Reading the interface of a minibinder for a TerD domain protein

The target, a TerD domain-containing protein: MELNLSKDTLMLDLTKVSPSLTRLRGALNWELHPMASKGHEFDLDIFMFLTSNGSIQGDMKNVCFFNNKDCYNGAVVLPRDNRNGADTAGQDDEEIFVEIGKIPAHIDKVEHFVFLHDAVTRQQDLSMISGGSFKLYDQDNKLLAEYKLQQFVNHTALHVGTLQRTADGWGFQPMGESAAANPNQVLQAFA

The starting minibinder, 84 residues long: VSESGIFGKLARLMNAPPSEAPKTAFFIAFFEQDENPPDRDLDRLVFFARDVLEEMESLGDPPEEIERMRAALERLERLQRERQ

Here is the predicted structure of the unmutated complex.
């Protein structure tokens, strides 16, 4: 199912569309405007914030990123090798894995963010992205949703979406909001 | 920029009086850990630590916390140099 990566897109009821869901794979793919190649790589760093009532409770163990790639023994994982043969193209630019049953009971949301690395020095921003998608797959590589990236402005941070507990299970709220922010600033909003 | 959601909260926090500003001290200990990450991760960690220190200085955090963060950054930078 193809939708817009936007806060105006309805939350996906994961429990309804995949009642046996055990493992959610998020795959972010992007393409750059032809003139965006300026001798620097375009690097999006994934940060996942595991929150309780909007807070990481003052503990970096609740932040999954390049220097803490496995939270709660596999509950939220950034793979060290982001290549696998499971996606539609055989490769994704970035992948996120969530084992639903391993998320501690007090964690009610897993926030999905990306940040453009070293954007000021490299003179880069998210408007250089010409297209792409964020896709959700279940443990059997069934495509559950495809969210089309919208056009961004001169921002450096993207709130991809929020995986959150619901009354009957879990849902994913696409967000697609951006700002000029770095990971530390967003981390402060979750402190 | 949206004024709702987390980025709206961030904008309000950055404009709040110092007594209402969030504290960064809770993760200085993270950067003080004696870890030996791969070279790529170390480069990213150094970059992240520099951003943290710059933000702490910009917000006027307590001098002793800034000194702790600076020392942590210097240790990471030294490790980075030793691998060159």
């Amino acid at each position: 199912m193809e939708l817009n990566l936007s806060k105006d897109t309805l939350m996906l009821d994961l429990t309804k569309v995949s009642p046996s869901l055990t493992r959610l794979r998020g795959a972010l793919n992007w393409e750059l405007h032809p003139m965006a190649s300026k001798g620097h790589e375009f690097d999006l760093d994934i940060f996942m914030f595991l929150t309780s009532n909007g807070s990481i409770q003052g503990d970096m163990k609740n932040v999954c990123f390049f220097n803490n790639k496995d939270c709660y023994n596999g509950a939220v994982v950034l793979p060290r090798d982001n290549r696998n043969g499971a996606d539609t193209a055989g490769q994704d630019d970035e992948e996120i894995f969530v084992e639903i049953g391993k998320i501690p009971a007090h964690i009610d949301k897993v926030e999905h963010f990306v940040f453009l690395h070293d954007a000021v020095t490299r003179q880069q921003d998210l408007s250089m992205i010409s297209g792409g998608s964020f896709k959700l797959y279940d443990q059997d590589n069934k495509l559950l949703a495809e969210y089309k990236l919208q056009q961004f402005v001169n921002h450096t941070a993207l709130h991809v979406g929020t995986l959150q507990r619901t009354a009957d299970g879990w849902g994913f709220q696409p967000m697609g909001e951006s700002a000029a922010a770095n990971p530390n600033q967003v981390l402060q909003a979750f402190a | 920029v949206s004024e709702s959601g987390i980025f709206g909260k961030l904008a309000r926090l950055m404009n709040a009086p110092p007594s209402e500003a969030p504290k960064t001290a809770f993760f200085i200990a993270f950067f003080e850990q004696d870890e030996n990450p791969p070279d790529r991760d170390l480069d990213r960690l150094v970059f992240f630590a520099r951003d943290v220190l710059e933000e702490m200085e910009s917000l006027g955090d307590p001098p002793e916390e800034i000194e702790r963060m600076r020392a942590a950054l210097e240790r990471l930078e030294r490790l980075q140099r030793e691998r060159q």

Binder helix 1 lies against target F113, H159 and the stretch from E177 to F190. Helix 2 meets the target loops around M60 and F65. Helix 3 runs from target D43, D45, F66 and H117 toward N184. All structures and effects on binding described here are computed, not measured. Each mutant is compared with the baseline, the best design so far, which begins as the starting sequence. Mutations are always in the binder.

Problem. What does R44Q, in helix 3, do to the design?

Solution. It is predicted to weaken binding, and R44 stays. The arginine forms salt bridges with target D43 and D45, rests against F66 and hydrogen-bonds to H117. The mutant cannot be placed reliably, so its contacts are unknown. Glutamine may be too short to span this patch.

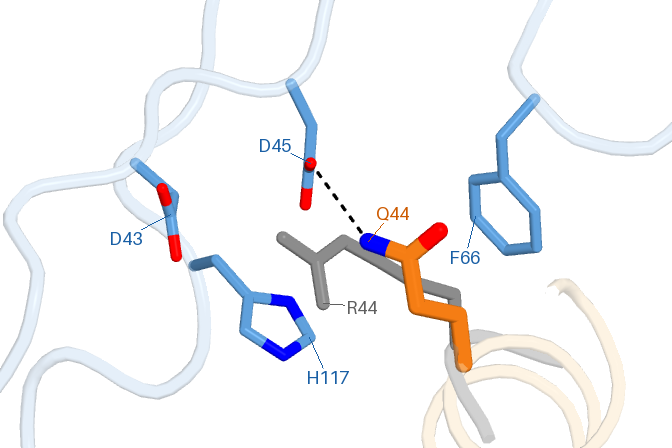
R44Q beside target D43, D45, F66 and H117, with the old side chain gray, the new one orange and target residues blue. These views use one predicted model apiece and draw its polar contacts as dashes; some don't hold up in repeat predictions, and the text doesn't count them.

Problem. What follows when F47V replaces a ring in binder helix 3 with a small branched side chain?

Solution. The result is a large predicted gain, and V47 enters the baseline. Both side chains touch target H117 and D118. Elsewhere, binder D51 gains contact with target N182, while binder F26 leaves target A191. These contacts do not explain so large an effect, though a smaller residue may let the helix settle more comfortably.

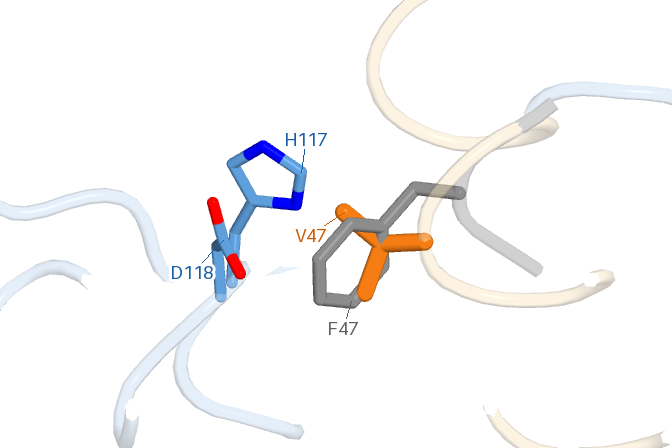
F47V beside target H117 and D118.

Problem. E55D keeps a negative charge in helix 3 but shortens the side chain. Does that matter?

Solution. It is predicted to strengthen binding and is carried forward. Glutamate only grazes target N184, Q185 and Q188, whereas aspartate hydrogen-bonds to N184. Binder F48 also gains contact with the target's F47. The shorter side chain plausibly holds its carboxylate at a better distance from the asparagine.

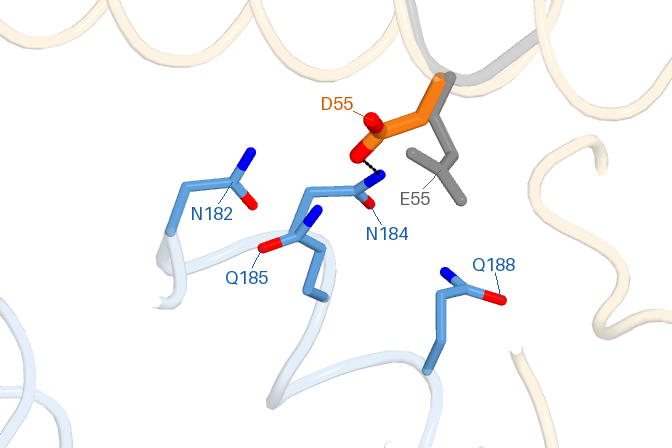
E55D with target N182, N184, Q185 and Q188.

Problem. How does helix 1 respond to I6V?

Solution. The mutation is predicted to be neutral, so the baseline keeps I6. Isoleucine lies against target F113, A189 and F190. Valine loses the alanine but still reaches both aromatic residues, which may be the more useful partners.

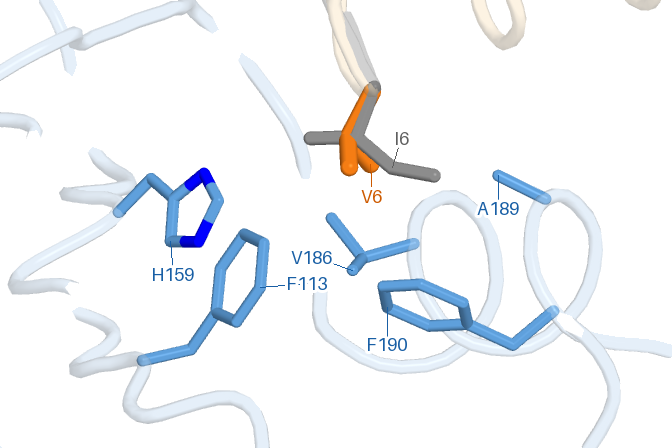
I6V with target F113, A189 and F190.

Problem. What is the joint effect of S2Y, in the opening loop, and F7Y and K9I, in helix 1?

Solution. Together they are predicted to be deleterious, and none is kept. Position 2 has no lasting target contact either way. Binder F7 nestles among target F113, A157, H159 and E177 to A179, while tyrosine instead hydrogen-bonds to the S178 backbone. K9I trades a hydrogen bond to the backbone of target A189 for contact with F190. Binder I6 shifts from target A189 and F190 toward E177 and A179, and binder R40 loses a salt bridge to target D43. Helix 1 seems to be displaced, but no single mutation can be blamed.

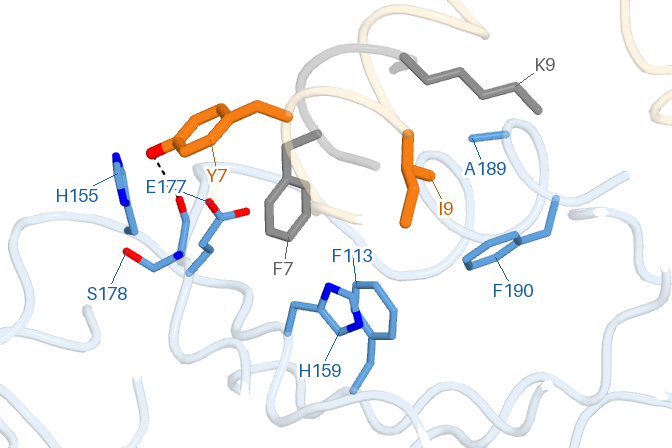
F7Y and K9I with target F113, H159, E177, S178, A189 and F190.

Problem. F26D puts an acid in place of a ring in helix 2. How does this mutant fare?

Solution. Predicted binding is about the same, and the baseline stands. Phenylalanine covers target I56, G58, L187 and A191, while aspartate merely brushes G58. The salt bridge from binder R40 to target D43 also goes. A residue can apparently touch a broad surface without being essential.

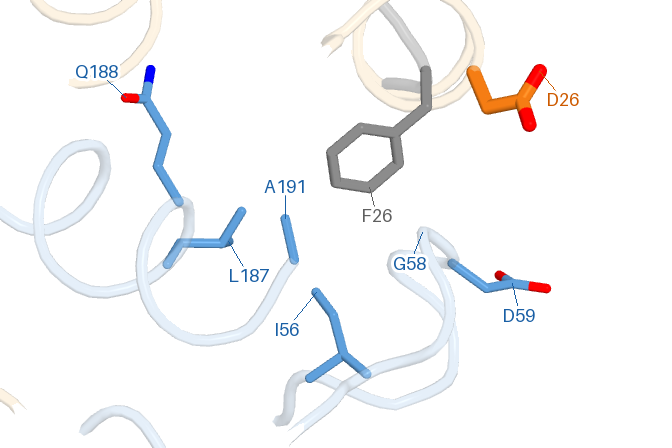
F26D with target I56, G58, L187 and A191.

Problem. What does K9H change in helix 1?

Solution. It is predicted to be neutral, and K9 remains. Histidine, like lysine, leans on target A189 and hydrogen-bonds to its backbone. That interaction does not appear to need lysine's length or full positive charge.

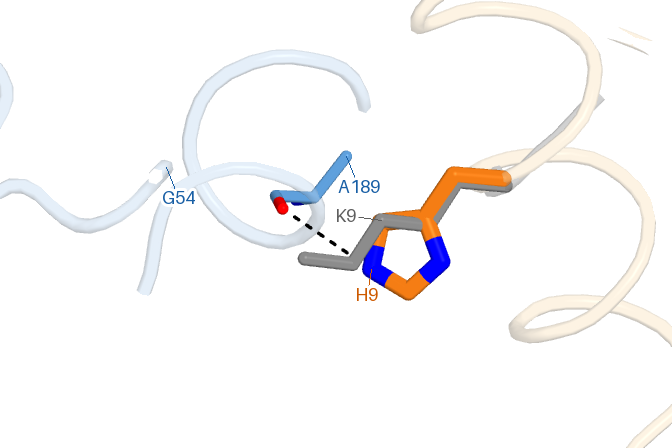
K9H near target G54 and A189.

Problem. What comes of F48R, in helix 3?

Solution. This mutant is expected to be a far weaker binder and is set aside. Binder F48 sits among target F47, F65, F66, P183 and N184, a largely nonpolar pocket. No dependable pose emerges with arginine. A likely reason is that it sacrifices aromatic packing and brings a charge that is costly to bury.

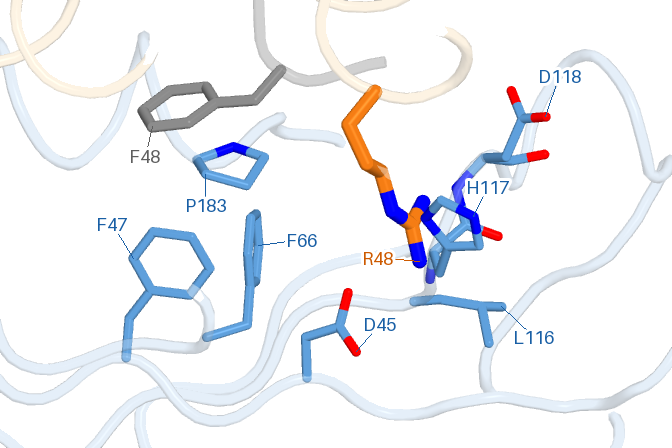
F48R laid onto the earlier design's pose, with target D45, F47, F66 and P183.

Problem. L10V shortens a hydrophobic side chain in helix 1. What is the effect?

Solution. It is predicted to be beneficial, and V10 joins the baseline. Leucine touches target Q185, and valine touches both Q185 and V186. Target Q185 also gains contact with binder M14 and a hydrogen bond from binder D55. The compact residue may let both binder helices fit more closely around the target helix.

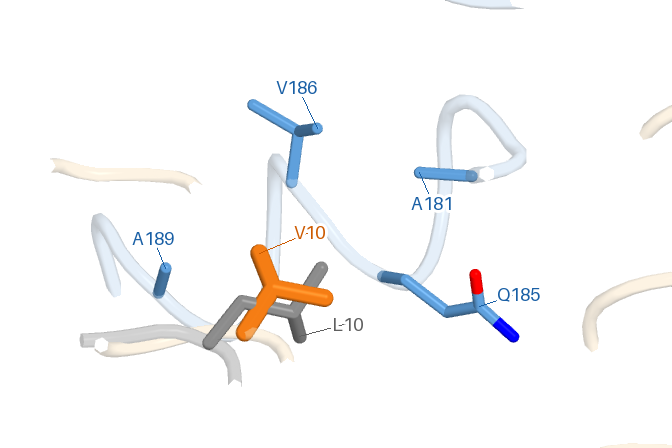
L10V with target A181, Q185, V186 and A189.

Problem. How does R44Y, with an aromatic ring and a hydroxyl, compare with the baseline?

Solution. There is no clear predicted gain or loss, so R44 stays. Tyrosine gives up the salt bridges but hydrogen-bonds to target D43 and still lies against D45, F66 and H117. Binder D34 and D41 gain hydrogen bonds to target N67, while binder D41 loses target K69 and binder F48 loses target F66. A long side chain with a polar tip seems able to substitute for the charge, perhaps helped by those new bonds.

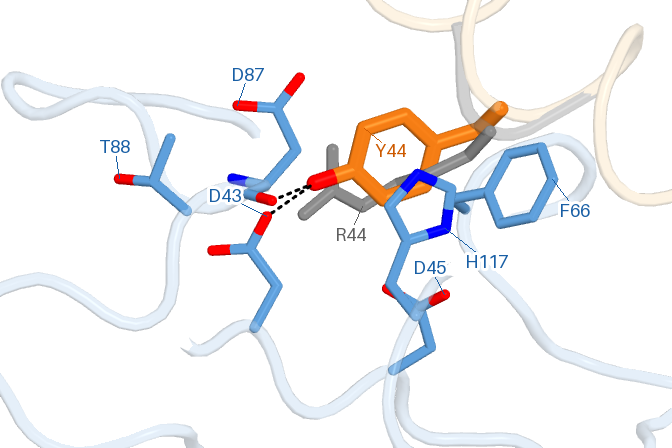
R44Y with target D43, D45, F66 and H117.

Problem. What about R44V at the same position?

Solution. It brings a large predicted loss and is not kept. Valine retains contact with target F66 and H117 but engages neither D43 nor D45. Binder F26 also slips off target L187. Leaving the acidic pair without a polar partner probably accounts for part of the cost.

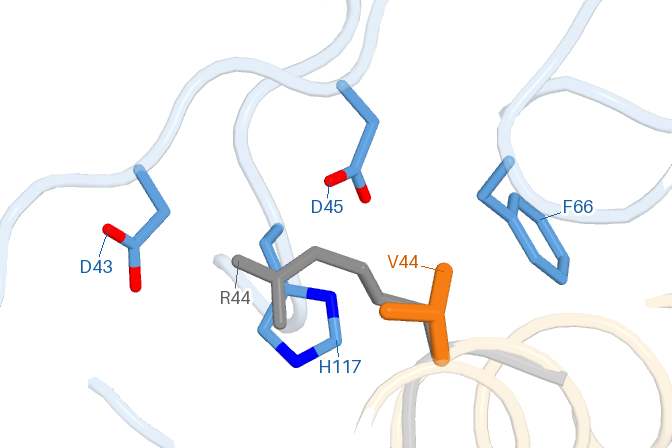
R44V with target D43, D45, F66 and H117.

Problem. F26R brings a positive charge to helix 2. What happens?

Solution. The mutation is predicted to be neutral, leaving F26 in the baseline. Of the ring's target partners, arginine keeps only G58, but neighbouring binder F27 picks up target I56, G58 and A191. That may compensate, although the similar result with aspartate suggests that position 26 is simply tolerant.

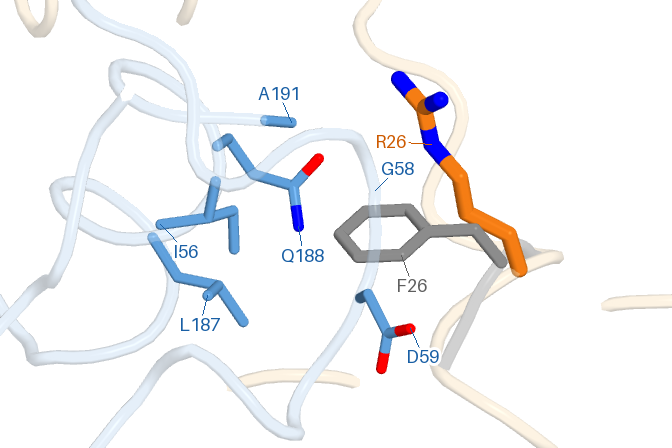
F26R with target I56, G58, L187 and A191.

Problem. Where does R44I, in helix 3, leave the design?

Solution. It is predicted to weaken binding, so arginine is retained. Like valine, isoleucine touches target F66 and H117 and misses D43 and D45, again suggesting that nonpolar contact alone is insufficient here. The salt bridge from binder D41 to target K69 is lost too. The contacts do not show why isoleucine costs less than valine.

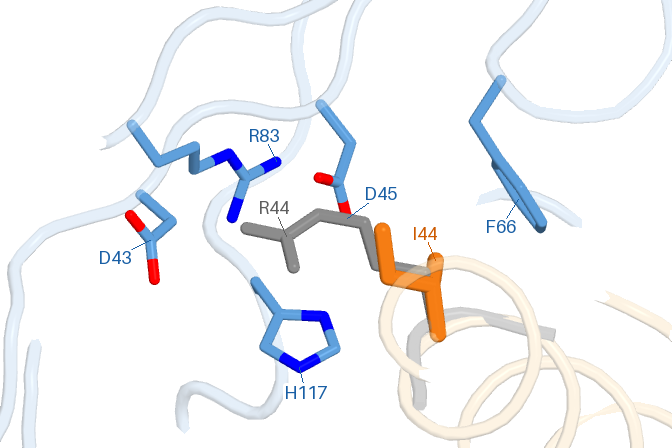
R44I with target D43, D45, F66 and H117.

Problem. I6P places a proline in helix 1. What should we expect?

Solution. Predicted binding is essentially unchanged, and I6 stays. Proline keeps target F113 and F190 and exchanges A189 for H159. The backbone of binder S2 gains a hydrogen bond to target E177, and binder F7 reaches target L158. Proline often disrupts helices, but it is probably tolerated this near the start of one.

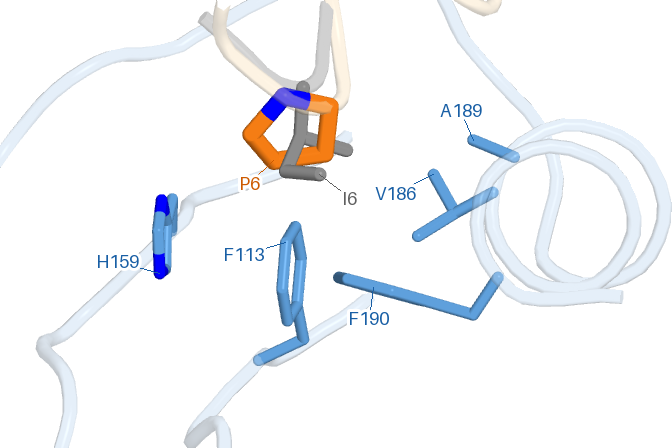
I6P with target F113, H159, A189 and F190.

Problem. How does I6V behave now that the baseline carries V10, one helical turn away?

Solution. Once more it is predicted to be neutral and is not adopted. Valine holds on to target F113 and F190 and lets go of A189, while binder F7 adds contact with target A181. Isoleucine's extra carbon seems dispensable in either setting.

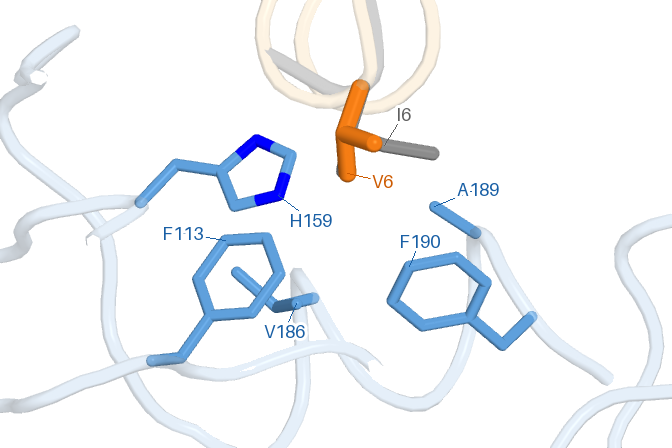
I6V with target F113, V186, A189 and F190.

Problem. What does V10H, a polar ring in place of valine, do in helix 1?

Solution. It is predicted to be deleterious, and V10 is retained. Histidine touches target Q185 and hydrogen-bonds to its backbone, but loses V186. Binder M14 no longer touches target Q185, and binder D55 loses its hydrogen bond to that residue. The bulkier ring may hold these neighbours away, at a cost that its own bond does not repay.

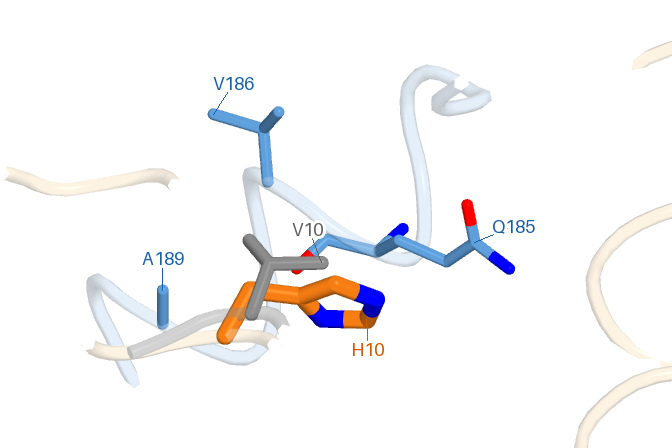
V10H with target Q185, V186 and A189.

Problem. R40Q removes a positive charge from helix 3. How does the mutant compare?

Solution. It is expected to bind about as well, and the baseline is unchanged. Arginine only skims target D43 and N84, and glutamine is just as loosely placed near K69 and D81. Binder D41 swaps its salt bridge with target K69 for a hydrogen bond to N67. Binder R44 and F48 lose packing against target D43 and F66, respectively. Position 40 appears peripheral.

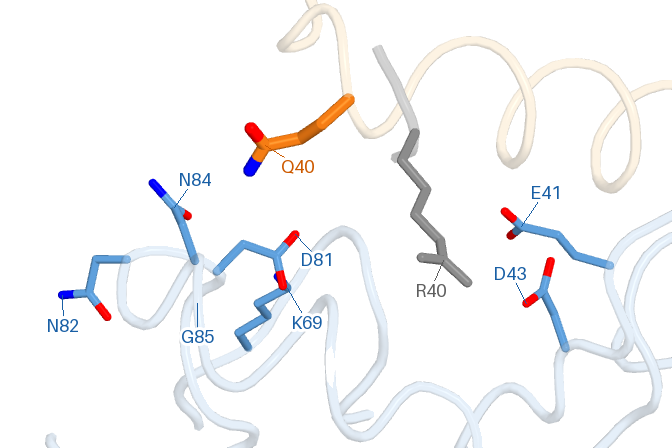
R40Q with target D43, K69, D81 and N84.

Problem. What results from combining A21R in the loop before helix 2, F27L in helix 2 and S58R in helix 3?

Solution. The combination is predicted to strengthen binding and becomes the baseline. Binder A21 and S58 have no persistent target contacts, and the arginines replacing them lightly touch target Q188 and Q185, respectively. Leucine at 27 keeps phenylalanine's contacts with target M60 and L187. Binder P22 gains target A191, and binder F26 gains target M60. These modest shifts offer no clear explanation, and the credit cannot be assigned to any one mutation.

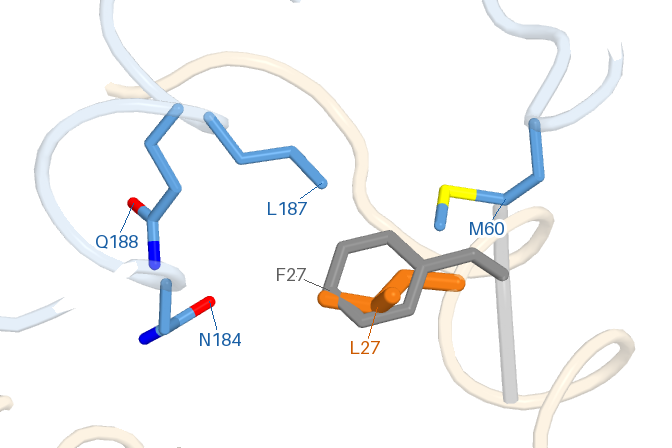
F27L with target M60, N184, L187 and Q188.

The best design of the series carries L10V, A21R, F27L, F47V, E55D and S58R. It is expected to be a far stronger binder than the start, and its interface is modelled with confidence.

Its sequence: VSESGIFGKVARLMNAPPSERPKTAFLIAFFEQDENPPDRDLDRLVVFARDVLEDMERLGDPPEEIERMRAALERLERLQRERQ

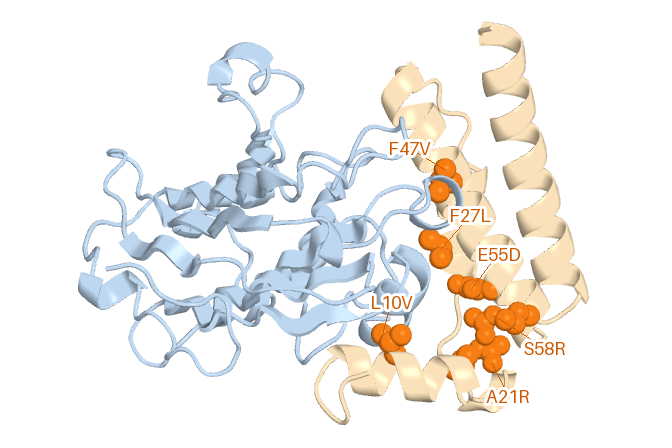
The whole final complex, with the target pale blue, the binder pale orange and side chains that differ from the start as orange spheres.

For this target, the predictions favor a binder anchored through helix 3. Binder position 48 suits phenylalanine, set into the pocket of target F47, F65, F66 and P183. Binder position 44 needs a long side chain with a polar tip that reaches target D43 and D45, either arginine or tyrosine. Valine is strongly preferred to phenylalanine at binder position 47, and aspartate is preferred to glutamate at 55, where it ends up hydrogen-bonded to target N182, N184 and Q185.

In helix 1, the predictions favor a compact valine at position 10 against target Q185 and V186. Binder F7 lies across the target strands and is sensible to keep, although it is never changed alone. In helix 2, binder L27 and F30 cover target M60, with their separate contributions untested. Binder positions 6, 9, 26 and 40 tolerate the single mutations tried.

The predictions disfavor arginine at binder position 48, glutamine, isoleucine and especially valine at 44, histidine at 10, and the combination of S2Y, F7Y and K9I.